Researcher: The target is the co-chaperone DjlA N-terminal domain-containing protein from a Verrucomicrobiota bacterium.

Target sequence: MNQKQREALVDLLLLGMFADGSLKVGDDQKLLSVIDEIGWESYQTPDLYFQSAIAKARDAADTEAGTLARLKKINGGLASDEIRHQAIGRLERFLSLDGEPGVEESKFLELAKTSLHGERSRSRYTAAPPS

Starting minibinder: SNSLLYQMLIMAQGNASDEELQEVYDFVENSDLTIDNLEFFIEQAEKNDSKMSKKVKKLAEKKLKKKKKEEAQ

Backbone model:
């Protein structure tokens, strides 16, 4: 995973945090734990990146159209279907750590699953499962 | 929970309670924040209409002015 893919994963998790309009206790610790696992290779500290990414995620989450537009950018940043699959798995675990995900969190997870695919994966031989 | 990331997330959610905003206020007051950090808290505080959010904004603006003055010297 390169630094742009790490940034795109962080963008995805931040977008998921704002999808239901409320933060959960420990969401910051969960995000920092992900950073520890995947690494961070920017000269800028993660907190500098967070400032821009949080503002963008909050603004995007105001509407479904904004959320979908942000997911398209995240999809490009993840770049490969292998990394997209890993990102979806991390998102699902991230949203489920405190118990069953709520309606809005489940809706966001479904939007992410449908948005995070390579454009060629929609060809006749690649039957990506819906959901 | 006292991390910079936590306080940025609290401020950005837009519906933080007065108790949560008091925690942000105390953090901004007692931390050595960068110009970029202070500008973030001001921008996010502007999106919230509560009295406590206005207090956070006012504090951050005061510290920002002081920090810019120090860097100009």
């Amino acid at each position: 995973m390169n630094q742009k893919q790490r940034e795109a994963l962080v963008d995805l998790l931040l977008l998921g945090m704002f999808a239901d309009g409320s933060l959960k206790v420990g969401d910051d610790q969960k995000l920092l734990s992900v950073i520890d696992e995947i690494g961070w290779e920017s000269y800028q500290t993660p907190d500098l990146y967070f400032q821009s990414a949080i503002a963008k995620a909050r603004d995007a989450a105001d509407t479904e159209a904004g959320t979908l537009a942000r997911l398209k950018k995240i999809n490009g940043g993840l770049a490969s279907d292998e990394i997209r699959h890993q990102a979806i798995g991390r998102l699902e675990r991230f949203l489920s750590l405190d118990g069953e995900p709520g309606v809005e969190e489940s809706k966001f997870l479904e939007l992410a699953k449908t948005s995070l695919h390579g454009e060629r994966s929609r060809s006749r031989y690649t039957a990506a499962p819906p959901s | 929970s006292n991390s910079l990331l936590y306080q940025m997330l609290i401020m950005a959610q837009g519906n933080a309670s007065d108790e949560e905003l008091q925690e942000v206020y105390d953090f901004v007051e007692n931390s050595d924040l960068t110009i970029d950090n202070l500008e973030f808290f001001i921008e996010q505080a502007e999106k919230n209409d509560s009295k406590m959010s206005k207090k956070v904004k006012k504090l951050a603006e005061k510290k920002l002015k002081k920090k810019k003055k120090e860097e100009a010297q």

Modeller: Nothing here is measured in a lab; both the structures and the effect of each change are computed predictions.

Researcher: What do S3E and F40L do to the binder?

Modeller: Together they are expected to reduce affinity sharply. In the parent, the best design so far, S3 hydrogen-bonds to target D28 and F40 rests against target Q51 and I54. The variant has no reliable placement, so neither change can be singled out, and both are dropped.

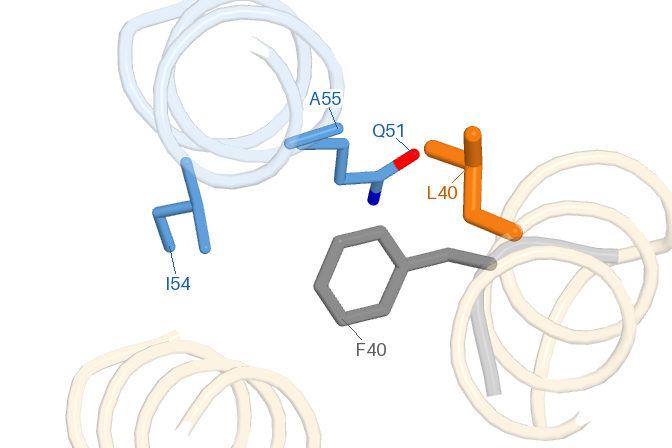
F40L near target Q51, I54 and A55, with the old side chain gray, the new one orange and target residues blue. The close-ups each come from a single predicted structure, whose polar contacts are dashed; the discussion ignores those that don't recur across predictions.

Researcher: What about S1H with Q44F?

Modeller: Predicted affinity is about the same, and the parent stays. Binder position 1 gives up a glancing contact with target D28. In helix 3, Q44 only grazes target A55 and R58, while F44 settles against A55 without evident benefit.

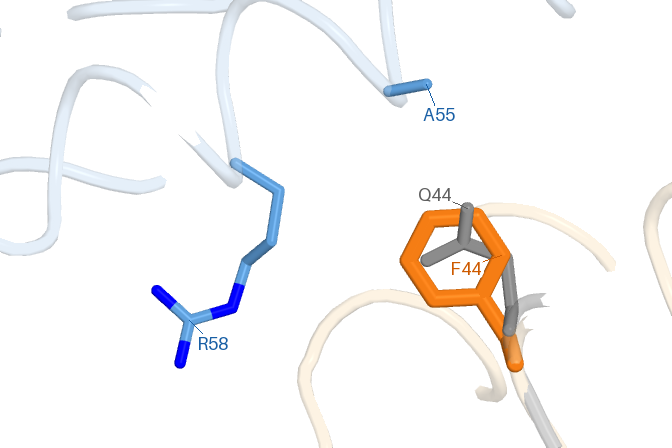
Q44F beside target A55 and R58.

Researcher: And F40L with K47E?

Modeller: The modelled interaction gets weaker, so neither is kept. L40 retains target Q51 but loses I54. Binder K47 pairs with target D59 while lying against the like-charged R58, and E47 forms a salt bridge with R58 instead. Binder D36 and N37 also lose hydrogen bonds to target Q51. The smaller leucine may seat helix 3 less well, though the charge reversal could contribute.

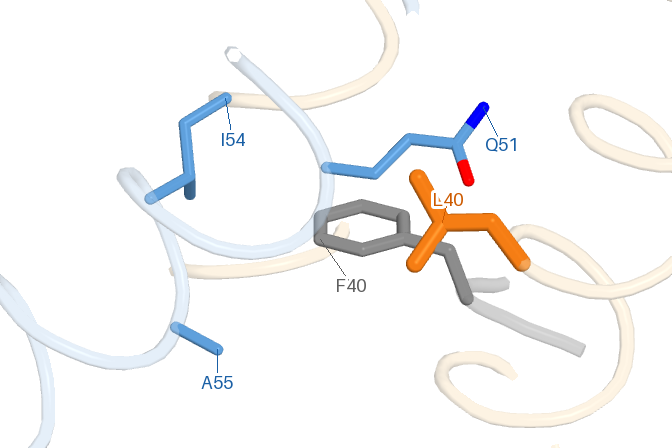
F40L with target Q51, I54 and A55.

Researcher: How does M8L with N15V fare?

Modeller: The predicted effect is negative, and the parent stands. L8 touches target Q51 and I54 just as methionine does. Valine cannot make the side-chain hydrogen bond from binder N15 to the backbone of target G21. That is the visible loss, but it need not be the cause.

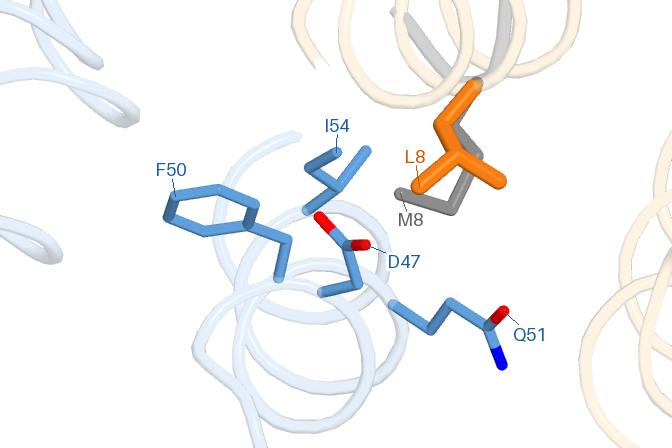
M8L among target D47, F50, Q51 and I54.

Researcher: What happens with A12K and Q44M?

Modeller: A large drop in affinity is predicted, and both are discarded. Binder A12 sits against target F18 and makes a backbone hydrogen bond to target R58, whereas Q44 is peripheral. The variant cannot be placed with confidence. A long, positive lysine might crowd that spot and repel R58.

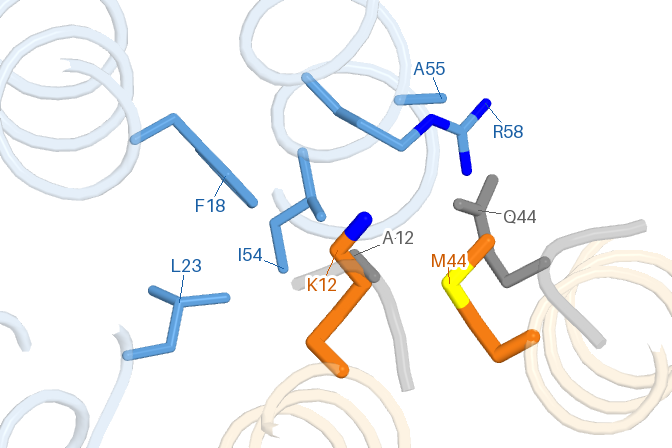
A12K and Q44M with target F18, L23, I54, A55 and R58.

Researcher: And L5G alone?

Modeller: The modelled interaction gets much weaker, so leucine stays. From helix 1, L5 contacts target D28, L31, L32 and F50, and with glycine no dependable complex emerges. Removing the side chain probably empties a largely hydrophobic patch and may also loosen the helix.

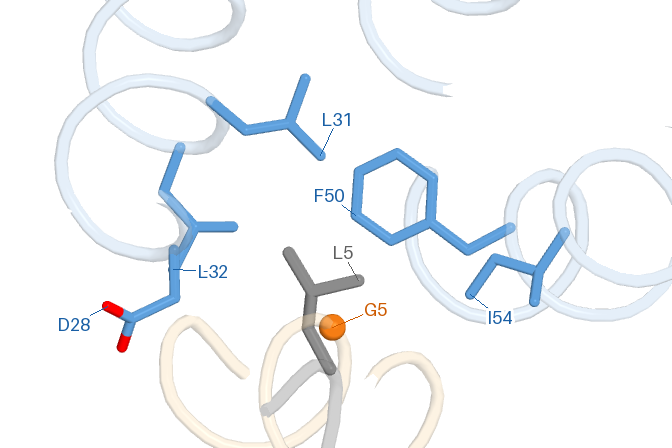
L5G facing target D28, L31, L32, F50 and I54.

Researcher: What does M8L with A12Y give?

Modeller: The pair is expected to reduce affinity and is not kept. The parent's M8 covers target Q51 and I54, and its A12 meets target F18 and R58, but the variant's contacts are uncertain. Tyrosine may be too bulky here, although M8L could share the blame.

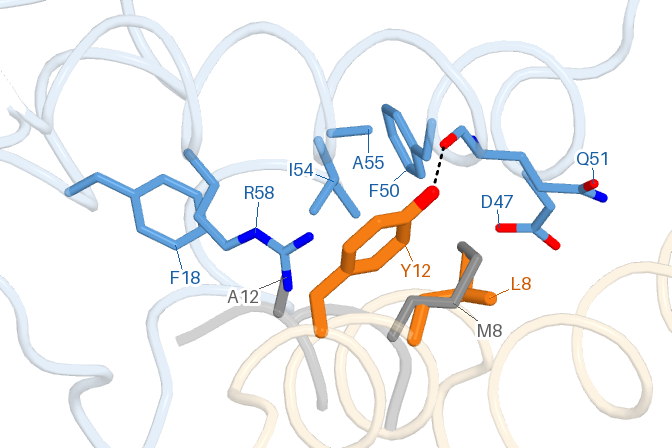
A12Y and M8L near target F18, Q51, I54 and R58.

Researcher: What about N15R?

Modeller: The predicted effect is neutral, leaving the parent in place. Arginine only brushes target G21, where asparagine makes a hydrogen bond. That bond therefore looks dispensable, which suggests the earlier M8L and N15V result owes more to the leucine or to valine itself.

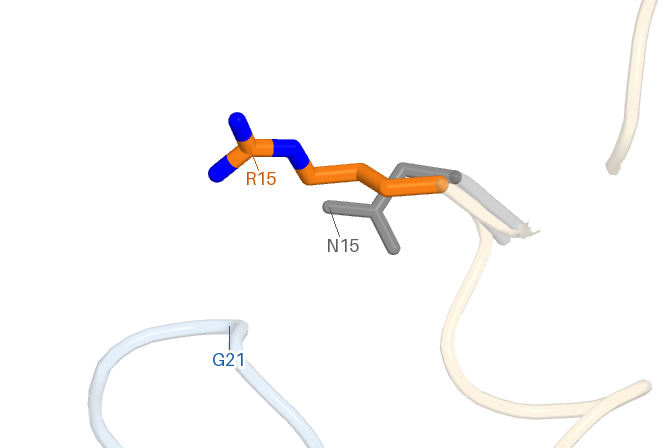
N15R next to target G21.

Researcher: How about Q13F with K67R?

Modeller: The modelled interaction gets stronger, and this variant becomes the parent. Binder Q13 hydrogen-bonds to the backbone of target L23, whereas F13 spreads across target M17, F18, G21, S22 and L23. Position 67 makes no lasting contact either way. The ring covering this partly nonpolar surface is the likelier cause, though it is not tested alone.

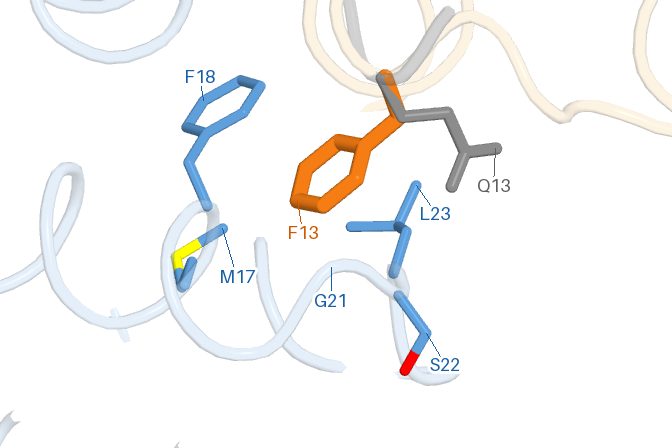
Q13F with target M17, F18, G21, S22 and L23.

Researcher: And M11Q with A12Y?

Modeller: The predicted effect is strongly negative, so neither carries forward. Binder M11 only skims target R58, while A12 lies against target F18, and the variant finds no convincing position. Tyrosine has now fared poorly with different partners, which points to limited room at position 12.

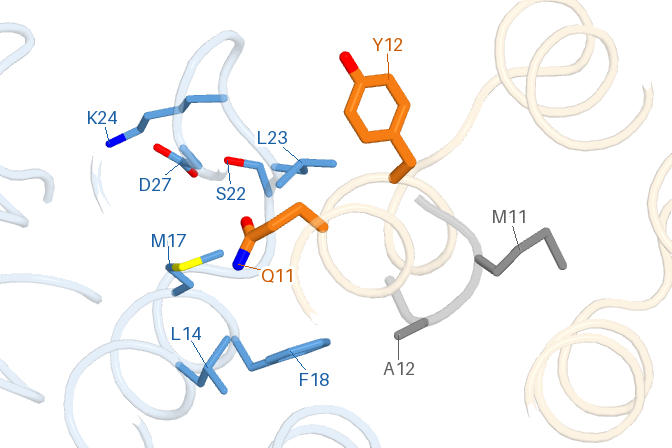
A12Y and M11Q, with the variant laid onto the parent's pose, near target L14, M17, F18, S22, L23, K24 and D27.

Researcher: What comes of L5F with F13I?

Modeller: Expected affinity hardly moves, and the parent is retained. F5 gains target L14 and I54 but leaves L32. I13 holds target F18, G21 and L23 but loses M17 and S22. Hydrogen bonds from binder N15 to target G21, and from binder D36 and N37 to target Q51, also disappear. Gains and losses may cancel.

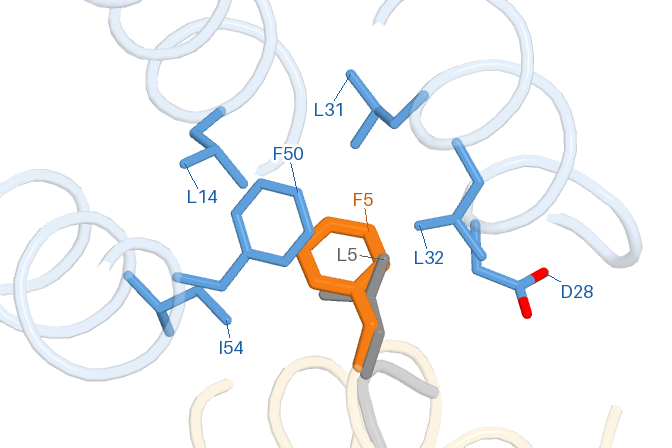
L5F among target L14, D28, L31, L32, F50 and I54.

Researcher: And L9A with F13Y?

Modeller: These are expected to reduce affinity greatly and are dropped. In the parent, L9 contacts target M17, F18, L23, D28 and I54, overlapping the patch under binder F13. With no trustworthy arrangement for the variant, the contacts cannot separate the lost leucine from the added hydroxyl.

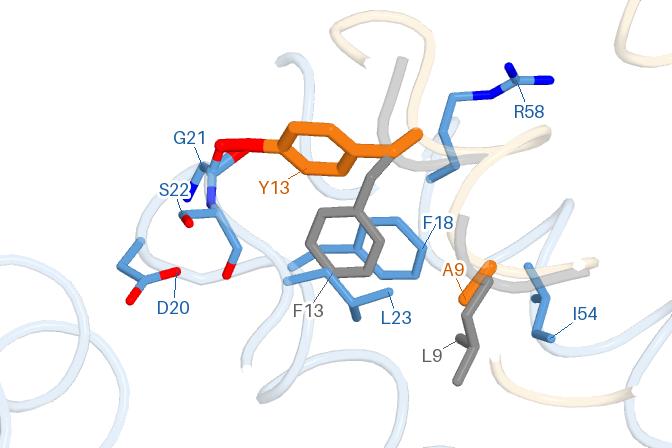
F13Y and L9A near target F18, G21, S22, L23 and I54.

Researcher: What does F13P do?

Modeller: It makes the modelled interaction far weaker, so F13 remains. Of the target residues under the aromatic ring, proline reaches only F18. The lost coverage probably matters, and proline may also constrain the backbone awkwardly here.

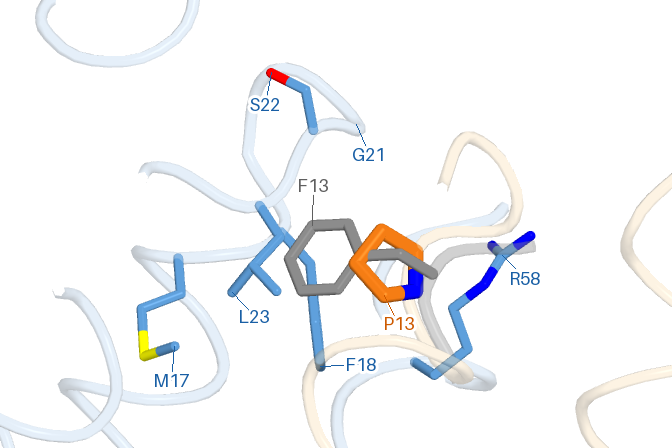
F13P with target M17, F18, G21, S22, L23 and R58.

Researcher: What about L9A by itself?

Modeller: Predicted affinity falls steeply, and L9 is retained. Alanine keeps only target L23, losing M17, F18, D28 and I54. Binder L5 also shifts from target L32 to I54, and binder F13 loses target M17, so L9 seems to anchor its neighbours too. This change could account for the earlier result with F13Y, leaving that tyrosine's effect unknown.

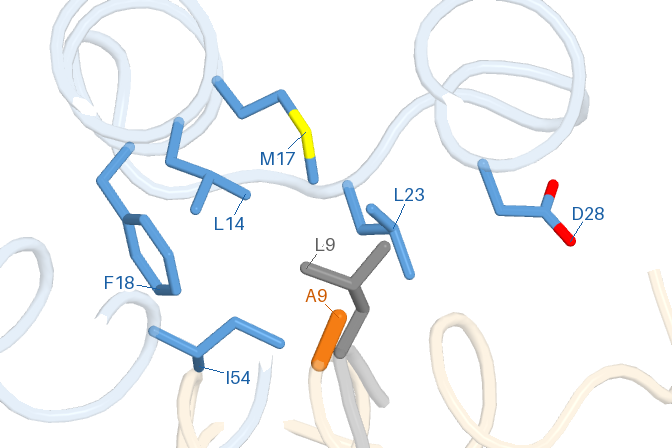
L9A facing target L14, M17, F18, L23, D28 and I54.

Researcher: How does I10V with S50A fare?

Modeller: The predicted effect is positive, and both changes enter the parent. V10 touches target L23 as isoleucine does, and binder loop position 50 has no stable target contact before or after. The contacts do not explain the gain.

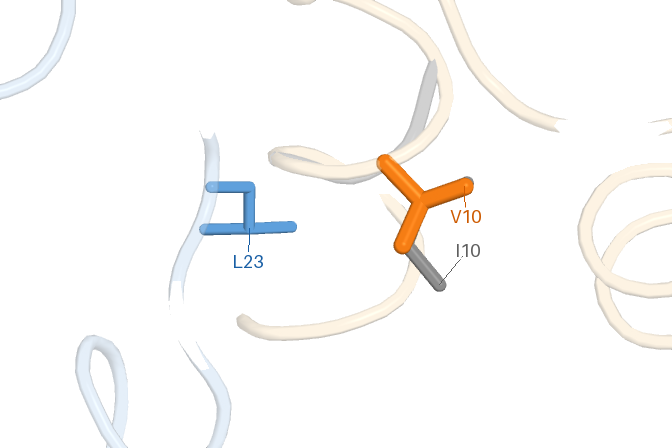
I10V beside target L23.

Researcher: And L5F with A12G?

Modeller: The modelled interaction weakens, so both are set aside. F5 adds target L31 and I54 to the D28, L32 and F50 that leucine touches in this parent. G12 keeps the backbone hydrogen bond to target R58 but loses F18, and binder M8 loses target I54. Alanine's methyl group may help both packing and helix stability, though F5 could also be displacing M8.

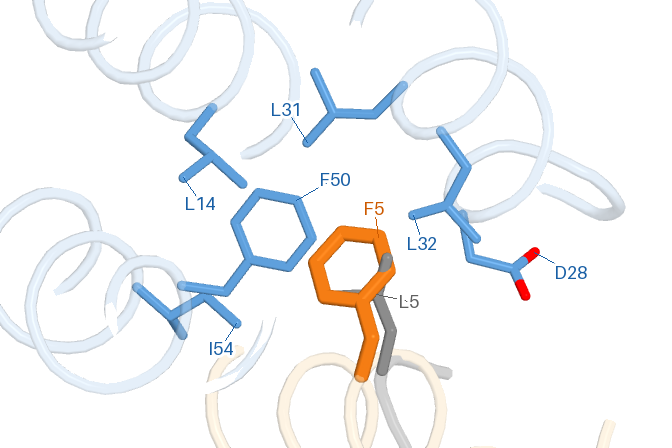
L5F with target L14, D28, L31, L32, F50 and I54.

Researcher: What happens with G14P?

Modeller: It is expected to enhance affinity and joins the parent. Glycine makes no persistent contact, and proline merely grazes target R58. So small a contact explains little, but proline may stiffen the loop beside binder F13 in a useful shape.

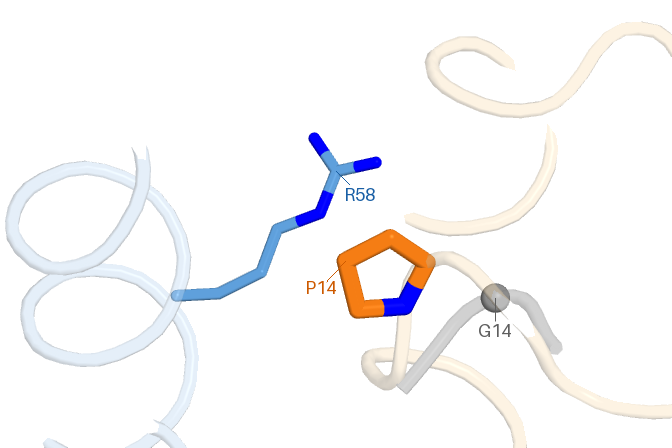
G14P near target R58.

Researcher: What about N15K?

Modeller: The modelled interaction is essentially unchanged, so N15 stays. Its hydrogen bond to target G21 gives way to a faint touch. Binder P14 gains target F18, while binder S3 loses its bond to target D28 and binder Y6 leaves target L23. Again, the G21 bond appears optional.

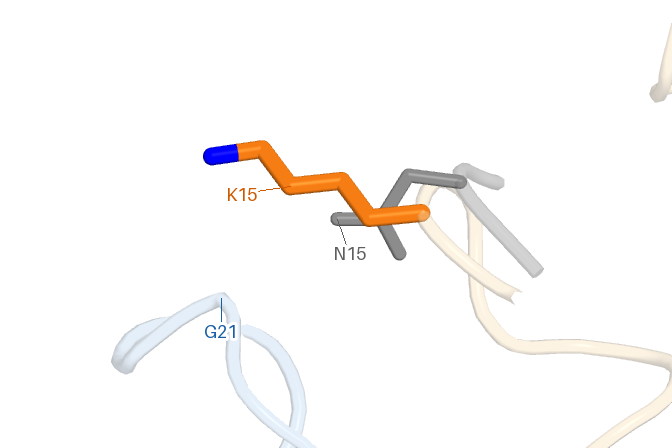
N15K beside target G21.

Researcher: And N2K?

Modeller: No real shift in affinity is predicted, and the change is not adopted. Neither side chain engages the target consistently from this loop position.

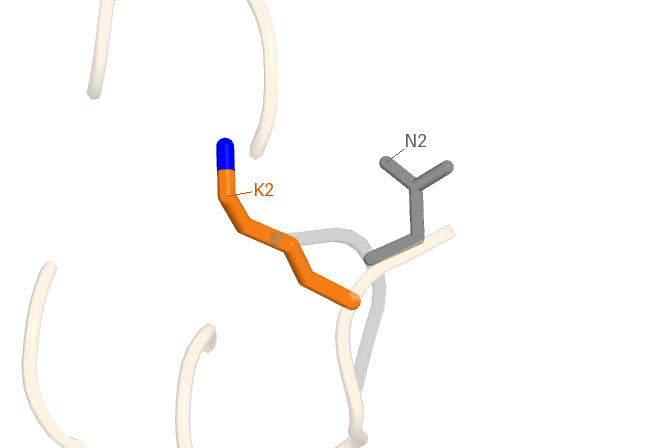
N2K, with no target residue close enough to be drawn.

Researcher: Which design is best overall?

Modeller: The one carrying I10V, Q13F, G14P, S50A and K67R. Its predicted interaction is far stronger than the starting design's, and its interface is modelled with confidence.

Its sequence is: SNSLLYQMLVMAFPNASDEELQEVYDFVENSDLTIDNLEFFIEQAEKNDAKMSKKVKKLAEKKLKKRKKEEAQ

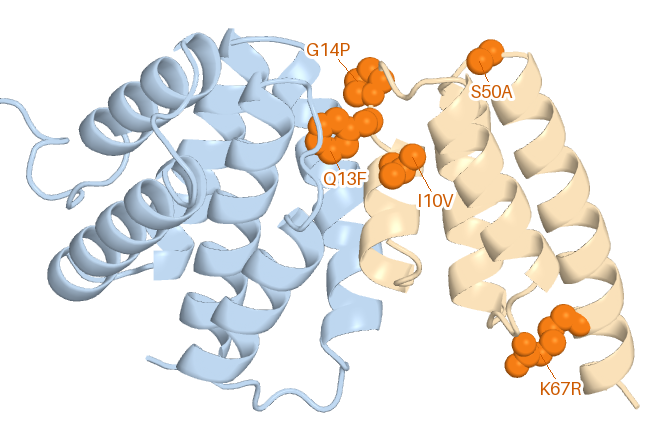
The final complex, with the target pale blue, the binder pale orange and side chains that differ from the start as orange spheres.

Researcher: What does this target want from a binder?

Modeller: The predictions favor a hydrophobic face on helix 1 and the following loop. Binder L5 covers target L32 and F50, binder L9 meets target F18, L23 and I54, and binder F13 spans target M17, F18 and G21 to L23. These positions appear to need substantial nonpolar side chains, with F5 and I13 tolerated as a pair. Alanine seems to suit position 12, against target F18 and R58, although every alternative comes with another change. Proline is favored at 14, as are V10 and A50 together.

On the other side, the favored design keeps M8 and F40 against target Q51 and I54, D36 and N37 hydrogen-bonded to target Q51, and K47 paired with target D59, though their separate contributions are unresolved. The predictions argue against glycine at 5, alanine at 9, proline at 13 and probably bulk at 12, and they show no benefit from positive charge at 2 or 15.